Q: A tryptophan flanked by aspartates marks this site on the target, a bacterial YkgJ family cysteine cluster protein.

The target is: MITPKLLANILESFQEKLSLCGQLVSARQCDWDCCKYTDSYILFLPGELESARALGFDTSQYNILDDQYFGGAKAVPYTMGCCVDQTLSTNAYKSLDCRLFPYWFQIENNRLLMIEGLSCPIVRNGIPIEGLRREALRIAEILSDDPDIYAFLNAGRMINYRTVTRLVPVLD

The starting antibody Fv is: VH: QITLKESGPTLVKPTQTLTLTCTFSGFSLDTEGIAVSWIRQPPGKALEWLALINSKGDKNNNPSLKSRLTVTKDTSKNQVVLTMTNMDPVDTATYYCARSEKDMYFDYWGQGTLVTVSS VL: DIQMTQSPSSLSTSVGDRVTITCRASQGINYDLAWYQQKPGKAPKLLIYDADRLQSGVASRFSGSGSGTDFTFTISSLQPEDVATYFCQQDRTFPVTFGQGTKLEIK

Folding the sequences together gives this model.
Amino acid sequence: MITPKLLANILESFQEKLSLCGQLVSARQCDWDCCKYTDSYILFLPGELESARALGFDTSQYNILDDQYFGGAKAVPYTMGCCVDQTLSTNAYKSLDCRLFPYWFQIENNRLLMIEGLSCPIVRNGIPIEGLRREALRIAEILSDDPDIYAFLNAGRMINYRTVTRLVPVLD
Amino acid sequence: QITLKESGPTLVKPTQTLTLTCTFSGFSLDTEGIAVSWIRQPPGKALEWLALINSKGDKNNNPSLKSRLTVTKDTSKNQVVLTMTNMDPVDTATYYCARSEKDMYFDYWGQGTLVTVSS
Amino acid sequence: DIQMTQSPSSLSTSVGDRVTITCRASQGINYDLAWYQQKPGKAPKLLIYDADRLQSGVASRFSGSGSGTDFTFTISSLQPEDVATYFCQQDRTFPVTFGQGTKLEIK
């Protein structure tokens, strides 16, 4: 499960990706496909919300749909594009789901897979995000060692994603 | 062709529960990005969005009415059902079901059904 | 909730005239705005989405513009069949909200 210390370490990454999302929306190259509440949701890993609150982050921008979703949570934001919304407080929590998108993870045959969301304009337009890819791989290794996070990733299946990397089996 | 149609009672007494059914054709609610919303319009007033259910079965209710609303789907019958508890005369309105795809712009609407709440 | 305020509340003008209706959001909504037409006794019809994009099957005399908080809907040359109430709707912040409407009549 995510702890405050682990979360703080993870959050030191991903600062530049959110700026790219703002630029894409301003250029009308993205319409918030990742957080539109008609078919999308934001996932919180086991312990993530509790750890964010313990670190002093504000989580009130999220409408929590299910707070026992495979040990984590499932939510939607009240405002699409909350990551660039100037009306949010300076300590508004930006989820790992949003920071990692278009990347996510899945367990298949006891292997951790890094998967890539096909609906994202970053992916569709081939926009280079090599730094984000490297950080996603590093974080995948950290997350796969936790049995609660493993169970969470093994329980759900993502639609409109493709496998981009097969990682070392997590049971070793 | 895409169609939606609302059905249910046209007269309800205060405190009773309203149940409305949206029957649709020409699309499947199992299709990714598709959602069906309930929207009402009191006579001479602005439209008010009530609730949705999406292809994954996720539900969102307008916070101002959250405790009163339940929305469910039966994809085998192409139906979405709204249940609204504790009806009051101020809830008198035309009730619509409407489709959206990925965004919340409603490209297809039912004809609407007027529900009157009075003694 | 984001309040959507339309101006004017009603408008009476002549066939062939240019019609302009405005919509203001109480906070920024980028370009996440739609315009609907509603004739008496009927459901709304989507005309414009994403502020300035014409819905399929909608006449080219209808147009939209704007971003942020201030938006404009235009009928370039009013036709008799355009008598209706027109609504804006934001799609940025949950719950989605509608303007109070502008009733358009012909003199």
């Amino acid at each position: 499960m995510i702890t405050p210390k682990l979360l703080a370490n993870i959050l030191e990454s991903f600062q530049e990706k959110l700026s790219l999302c703002g630029q894409l929306v301003s250029a009308r190259q993205c319409d918030w496909d990742c957080c539109k509440y008609t078919d999308s949701y934001i996932l919180f890993l086991p312990g993530e919300l509790e750890s964010a609150r313990a670190l002093g982050f504000d989580t009130s921008q999220y409408n929590i749909l299910d707070d026992q979703y495979f040990g984590g949570a499932k939510a939607v934001p009240y405002t699409m594009g909350c990551c660039v919304d100037q009306t949010l407080s300076t300590n508004a929590y930006k989820s790992l789901d949003c920071r990692l998108f278009p990347y996510w993870f899945q367990i298949e045959n006891n292997r951790l897979l890094m998967i890539e969301g096909l609906s994202c304009p970053i992916v569709r337009n081939g926009i280079p995000i090599e730094g984000l890819r490297r950080e996603a791989l590093r974080i995948a290794e950290i997350l796969s060692d936790d049995p609660d996070i493993y169970a969470f990733l093994n329980a759900g299946r993502m639609i409109n994603y493709r496998t981009v990397t097969r990682l070392v089996p997590v049971l070793d | 062709q895409i169609t939606l149609k609302e059905s249910g009672p046209t007269l309800v007494k205060p405190t009773q529960t309203l149940t409305l059914t949206c029957t649709f054709s020409g699309f499947s609610l199992d299709t990714e990005g598709i959602a069906v919303s309930w929207i009402r319009q009191p006579p001479g007033k602005a439209l008010e969005w009530l609730a949705l259910i999406n292809s994954k079965g996720d539900k969102n209710n307008n916070p101002s009415l959250k405790s009163r609303l339940t929305v469910t789907k039966d994809t085998s019958k192409n139906q979405v059902v709204l249940t609204m508890t504790n009806m009051d005369p101020v809830d008198t309105a035309t009730y619509y079901c409407a489709r959206s795809e990925k965004d919340m712009y409603f490209d297809y609407w039912g004809q609407g059904t007027l529900v009157t709440v009075s003694s | 909730d984001i309040q959507m305020t339309q101006s004017p509340s009603s408008l009476s003008t002549s066939v062939g005239d240019r019609v302009t209706i405005t919509c203001r959001a109480s906070q920024g909504i980028n370009y996440d705005l739609a315009w609907y037409q509603q004739k008496p006794g009927k459901a709304p019809k989507l005309l414009i989405y994403d502020a300035d994009r014409l819905q399929s099957g909608v006449a080219s005399r209808f147009s939209g513009s704007g971003s942020g908080t201030d938006f404009t809907f235009t009928i370039s040359s009013l036709q008799p069949e355009d008598v209706a109430t027109y609504f804006c709707q934001q799609d940025r912040t949950f719950p989605v909200t509608f303007g109070q409407g502008t009733k358009l009549e012909i003199k």

How should I read its mutants?

A: Every structure and binding outcome here is computed, not measured. H: and L: mark the antibody's heavy and light chains, each numbered sequentially, and residues without a prefix are the target's. Each mutant is compared with the working design, the best so far.

Q: True or false: relative to the start, H:Lys56→Asp would favor binding.

A: False; it is predicted to disfavor binding. The CDR-H2 lysine hydrogen-bonds to the backbone of Asp39 and rests against Tyr41. Aspartate loses the bond and only grazes the ring, probably because it lacks lysine's reach and positive charge. The lysine stays.

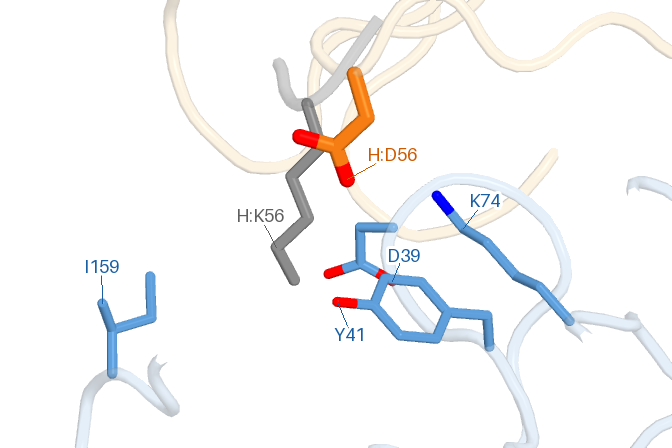
H:Lys56→Asp beside Asp39 and Tyr41, with the old side chain gray, the new one orange and target residues blue. Here and below, any dashes link polar atoms that lie close in one sampled model; the text counts only contacts that most of the models share.

Q: Should L:Asp32→Tyr + L:Phe94→Leu be avoided?

A: No, it boosts predicted binding and becomes the working design. In CDR-L1, the aspartate hardly reaches Trp32, whereas tyrosine hydrogen-bonds to it and lies against both it and Met80. In CDR-L3, leucine keeps the Tyr37 contact and backbone bond to Tyr78, though not the packing against Tyr78. Covering Trp32 and Met80 may help, but neither swap can be credited alone.

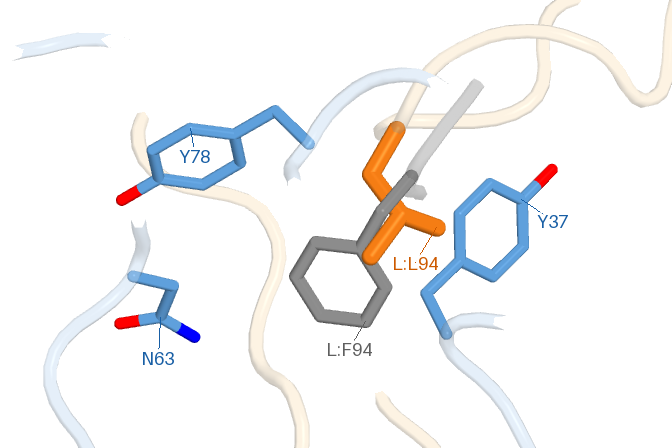
L:Phe94→Leu with the target's Tyr37, Asn63 and Tyr78.

Q: Does L:Asp52→Trp leave the target bound more firmly?

A: No, less firmly in the model, so it is dropped. The CDR-L2 aspartate forms a salt bridge with Arg28. Tryptophan leans against that arginine instead, which apparently cannot replace the charge pairing.

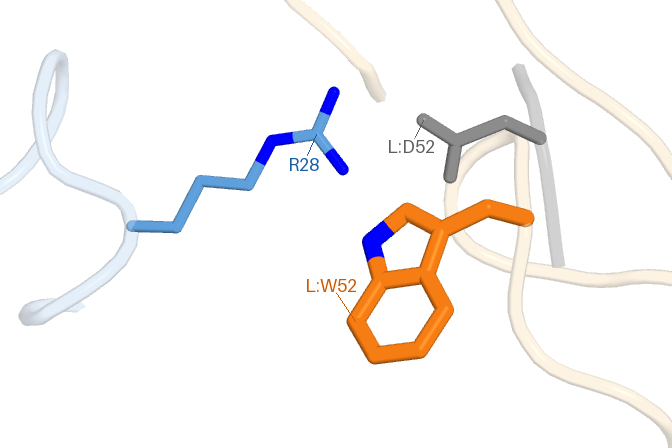
L:Asp52→Trp beside the target's Arg28.

Q: Is H:Glu32→Arg + L:Tyr31→Val likely to gain or lose affinity?

A: It is predicted to lose affinity and is set aside. In CDR-H1, arginine turns a like-charge encounter with Asp39 into a salt bridge. In CDR-L1, however, valine gives up most of tyrosine's contact with Arg28, and the L:Asp52 salt bridge disappears too. The losses around Arg28 may outweigh the gain.

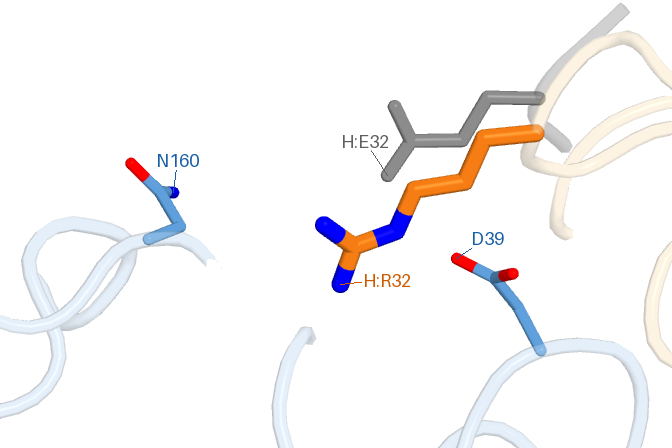
H:Glu32→Arg with the target's Asp39 and Asn160.

Q: True or false: L:Leu94→Ile would favor binding.

A: False; predicted binding is about the same, and leucine stays. Both side chains touch Tyr37 and preserve the backbone bond to Tyr78. Isoleucine adds packing against Tyr78 without evident benefit, so the exact hydrophobic shape seems to matter little.

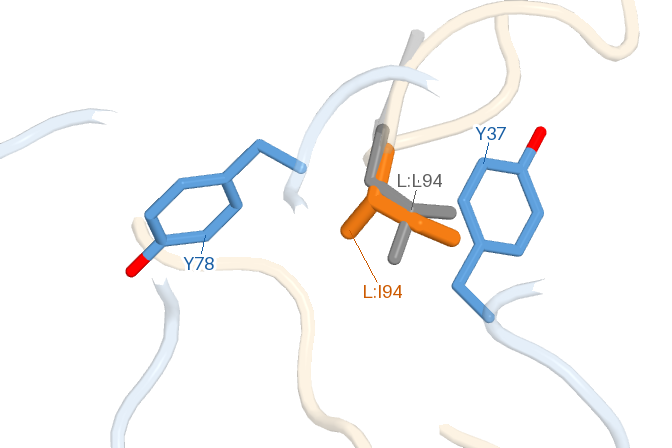
L:Leu94→Ile beside the target's Tyr37 and Tyr78.

Q: Should L:Tyr32→Asn + L:Ala51→Lys be avoided?

A: Not necessarily; it is computed to be roughly neutral, so the working design stands. Asparagine keeps the hydrogen bond to Trp32 but loses the ring's contact with Trp32 and Met80. In CDR-L2, lysine brings positive charge near Arg28, which alanine only brushes. Both look unfavorable, and the contacts don't explain the tolerance.

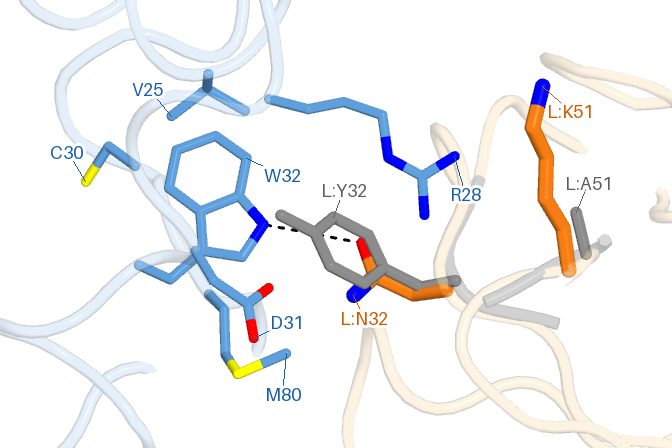
L:Tyr32→Asn + L:Ala51→Lys with the target's Arg28, Trp32 and Met80.

Q: I'm curious whether L:Tyr31→Asp + L:Arg92→Ser holds the target more firmly.

A: No, far less firmly by prediction, and it is discarded. Aspartate scarcely reaches Arg28, where tyrosine lies against it. In CDR-L3, serine keeps the backbone-to-backbone bond with Met80 and gains a backbone bond to Tyr37. It loses arginine's side-chain bond to Met80, contact with Thr79 and salt bridge with Asp85. Either shortened side chain could be responsible.

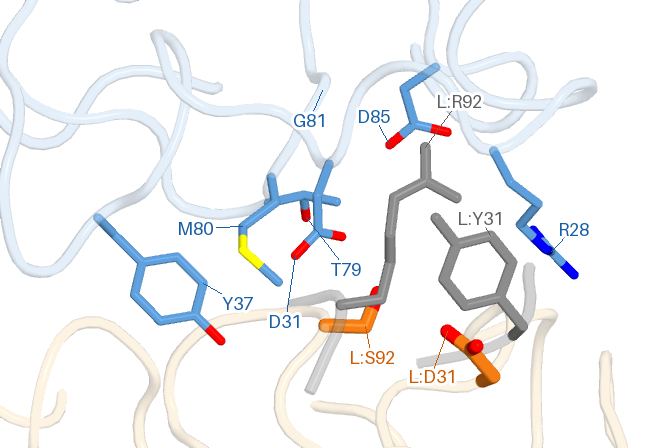
L:Tyr31→Asp + L:Arg92→Ser with the target's Arg28, Thr79, Met80 and Asp85.

Q: How would you assess the affinity of H:Lys56→Glu + L:Thr93→Asp?

A: A large loss is predicted, so neither swap is kept. In the working design, the lysine bonds to the Asp39 backbone, and the CDR-L3 threonine touches and hydrogen-bonds to Thr79. The mutant cannot be placed reliably, leaving its contacts unknown. Extra negative charge plausibly suits this aspartate-rich site poorly.

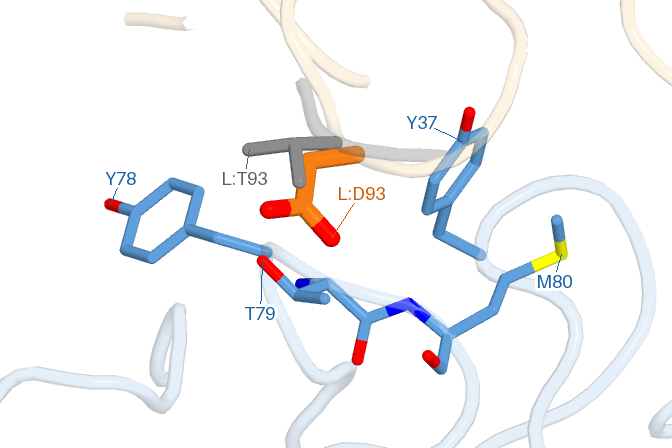
L:Thr93→Asp laid onto the earlier design's pose, near the target's Tyr78, Thr79 and Met80.

Q: True or false: L:Asn30→Tyr would favor binding.

A: True, according to the prediction, and it joins the working design. The CDR-L1 asparagine has no lasting contact, while tyrosine reaches Trp32 and the helix residues Val25 and Ser26. Its neighbor L:Tyr31 also settles against Val25. The large ring seems to cover surface that asparagine leaves unused.

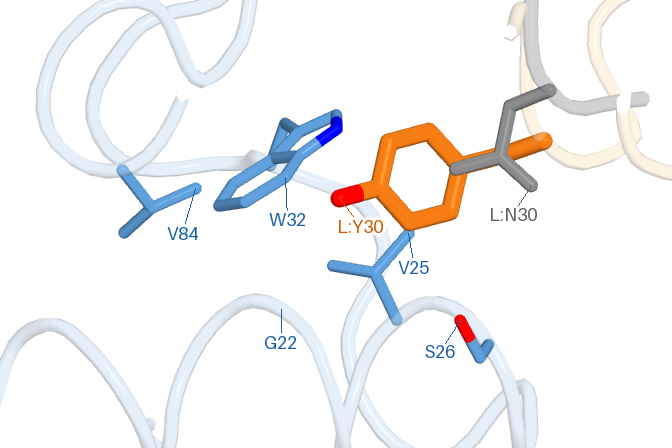
L:Asn30→Tyr with the target's Val25, Ser26 and Trp32.

Q: Should I avoid L:Tyr32→Met + L:Arg92→Ser?

A: Not necessarily; modelled binding holds about level, and the working design is unchanged. Methionine lies against Asp31 and Trp32, giving up tyrosine's hydrogen bond to Asp31 and contacts with Val25 and Met80. Serine keeps only the backbone bond with Met80. This hints that L:Tyr31→Asp drives the earlier loss with the same serine, though the backgrounds differ.

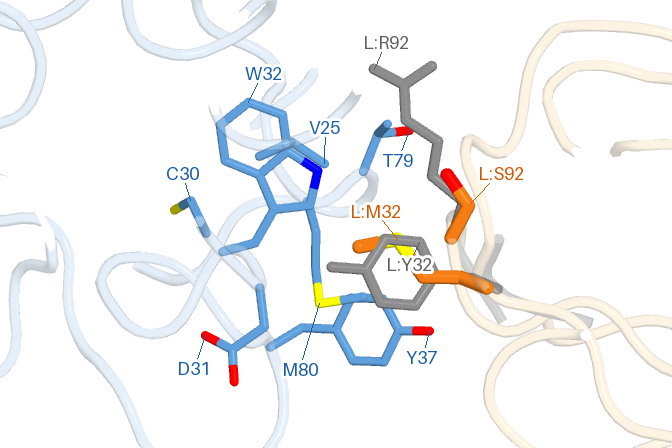
L:Tyr32→Met + L:Arg92→Ser with the target's Asp31, Trp32 and Met80.

Q: Is the target held more firmly with H:Asp58→Arg + L:Tyr30→Ala?

A: No, the model has it held less firmly, so the pair is dropped. The CDR-H2 arginine trades contact with Leu65 for Tyr41 and Val76, and bonds to the backbones of Tyr37 and Ser40. Nearby, H:Lys56 and H:Asn60 lose their hydrogen bonds. Alanine abandons Val25, Ser26 and Trp32. Both the missing ring and the disturbed heavy-chain loop may contribute.

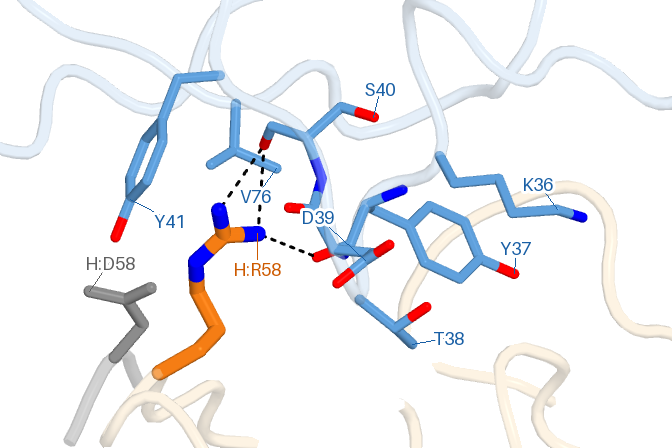
H:Asp58→Arg with the target's Tyr37, Ser40, Tyr41 and Val76.

Q: Would L:Leu94→Ile gain or lose affinity in the current working design?

A: Likely neither; predicted affinity holds, and leucine remains. Here both residues nestle against Tyr37 and Tyr78 and make the same backbone bond. L:Tyr31 loses its bond to the Cys30 backbone at no apparent cost.

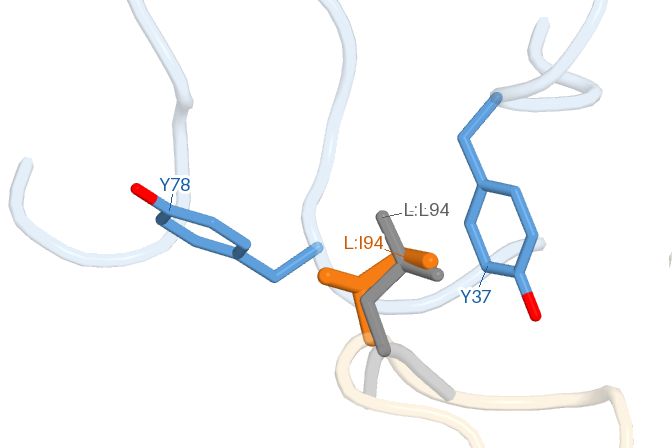
L:Leu94→Ile with the target's Tyr37 and Tyr78.

Q: True or false: H:Lys56→His + L:Tyr30→Asn would favor binding.

A: False; it is expected to disfavor binding and is not kept. Histidine loses lysine's bond to the Asp39 backbone. Asparagine merely skims Val25, where tyrosine covers Val25, Ser26 and Trp32. Undoing that favorable swap probably explains at least part of the drop.

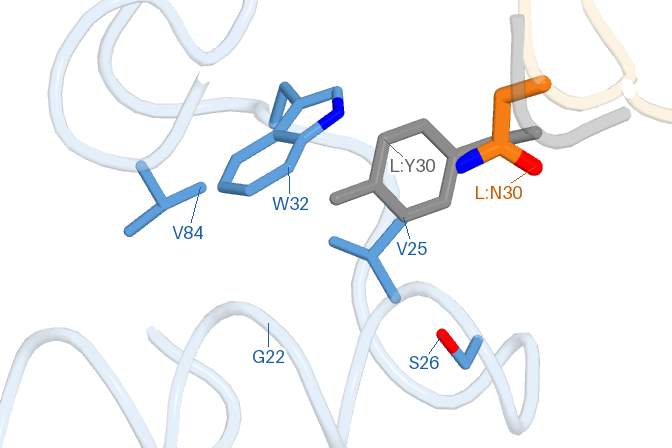
L:Tyr30→Asn with the target's Val25, Ser26 and Trp32.

Q: Should L:Asp91→Tyr be avoided?

A: No, it improves predicted binding and is carried forward. This CDR-L3 position keeps its backbone bond to Tyr37 but loses the side-chain one. Elsewhere, H:Asp103 gains contact with Lys36, and L:Tyr32 bonds to the Asp31 backbone. The local contacts don't explain the gain, which may come from those adjustments or from removing a negative charge.

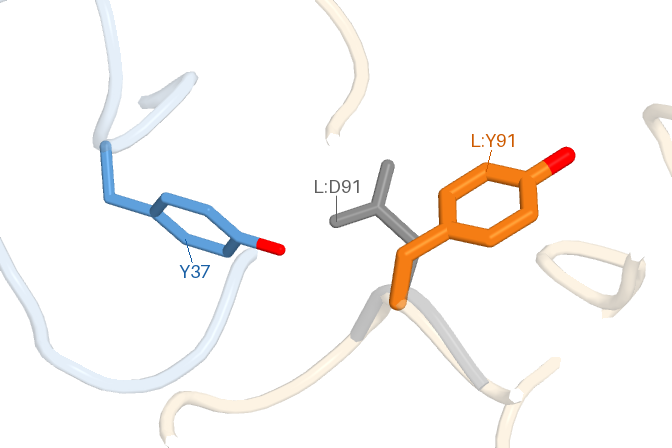
L:Asp91→Tyr beside the target's Tyr37.

Q: Which design comes out best overall?

A: The one carrying L:Asn30→Tyr + L:Asp32→Tyr + L:Asp91→Tyr + L:Phe94→Leu. It is predicted to bind far better than the start, with a confidently modelled interface.

Its sequence is: VH: QITLKESGPTLVKPTQTLTLTCTFSGFSLDTEGIAVSWIRQPPGKALEWLALINSKGDKNNNPSLKSRLTVTKDTSKNQVVLTMTNMDPVDTATYYCARSEKDMYFDYWGQGTLVTVSS VL: DIQMTQSPSSLSTSVGDRVTITCRASQGIYYYLAWYQQKPGKAPKLLIYDADRLQSGVASRFSGSGSGTDFTFTISSLQPEDVATYFCQQYRTLPVTFGQGTKLEIK

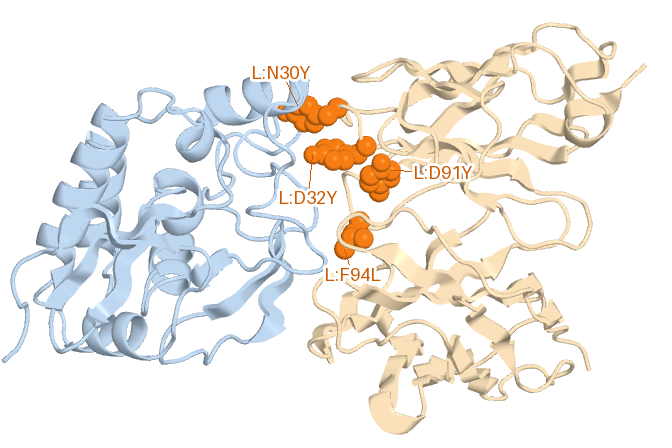
The whole final complex, with the target pale blue, the binder pale orange and side chains that differ from the start as orange spheres.

Q: What does this target want from a binder?

A: The predictions favor CDR-L1 tyrosines over the stretch from Val25 to Trp32. The clearest case is L:Tyr30, spanning the helix and the tryptophan. L:Tyr31 seems to matter beside Arg28, though it changes only in paired swaps, while L:Tyr32 tolerates asparagine or methionine in the pairs tried. They also favor acidic L:Asp52 opposite Arg28, long, basic H:Lys56 near Asp39 and Tyr41, and L:Tyr91 over aspartate.

CDR-L3 holds Tyr78 and Met80 through backbone bonds, which may be why L:Leu94 accepts isoleucine and L:Arg92 accepts serine in one pairing. The predictions argue against shrinking L:Tyr30 or L:Tyr31, giving up the Arg28 salt bridge, or replacing H:Lys56 with an acid.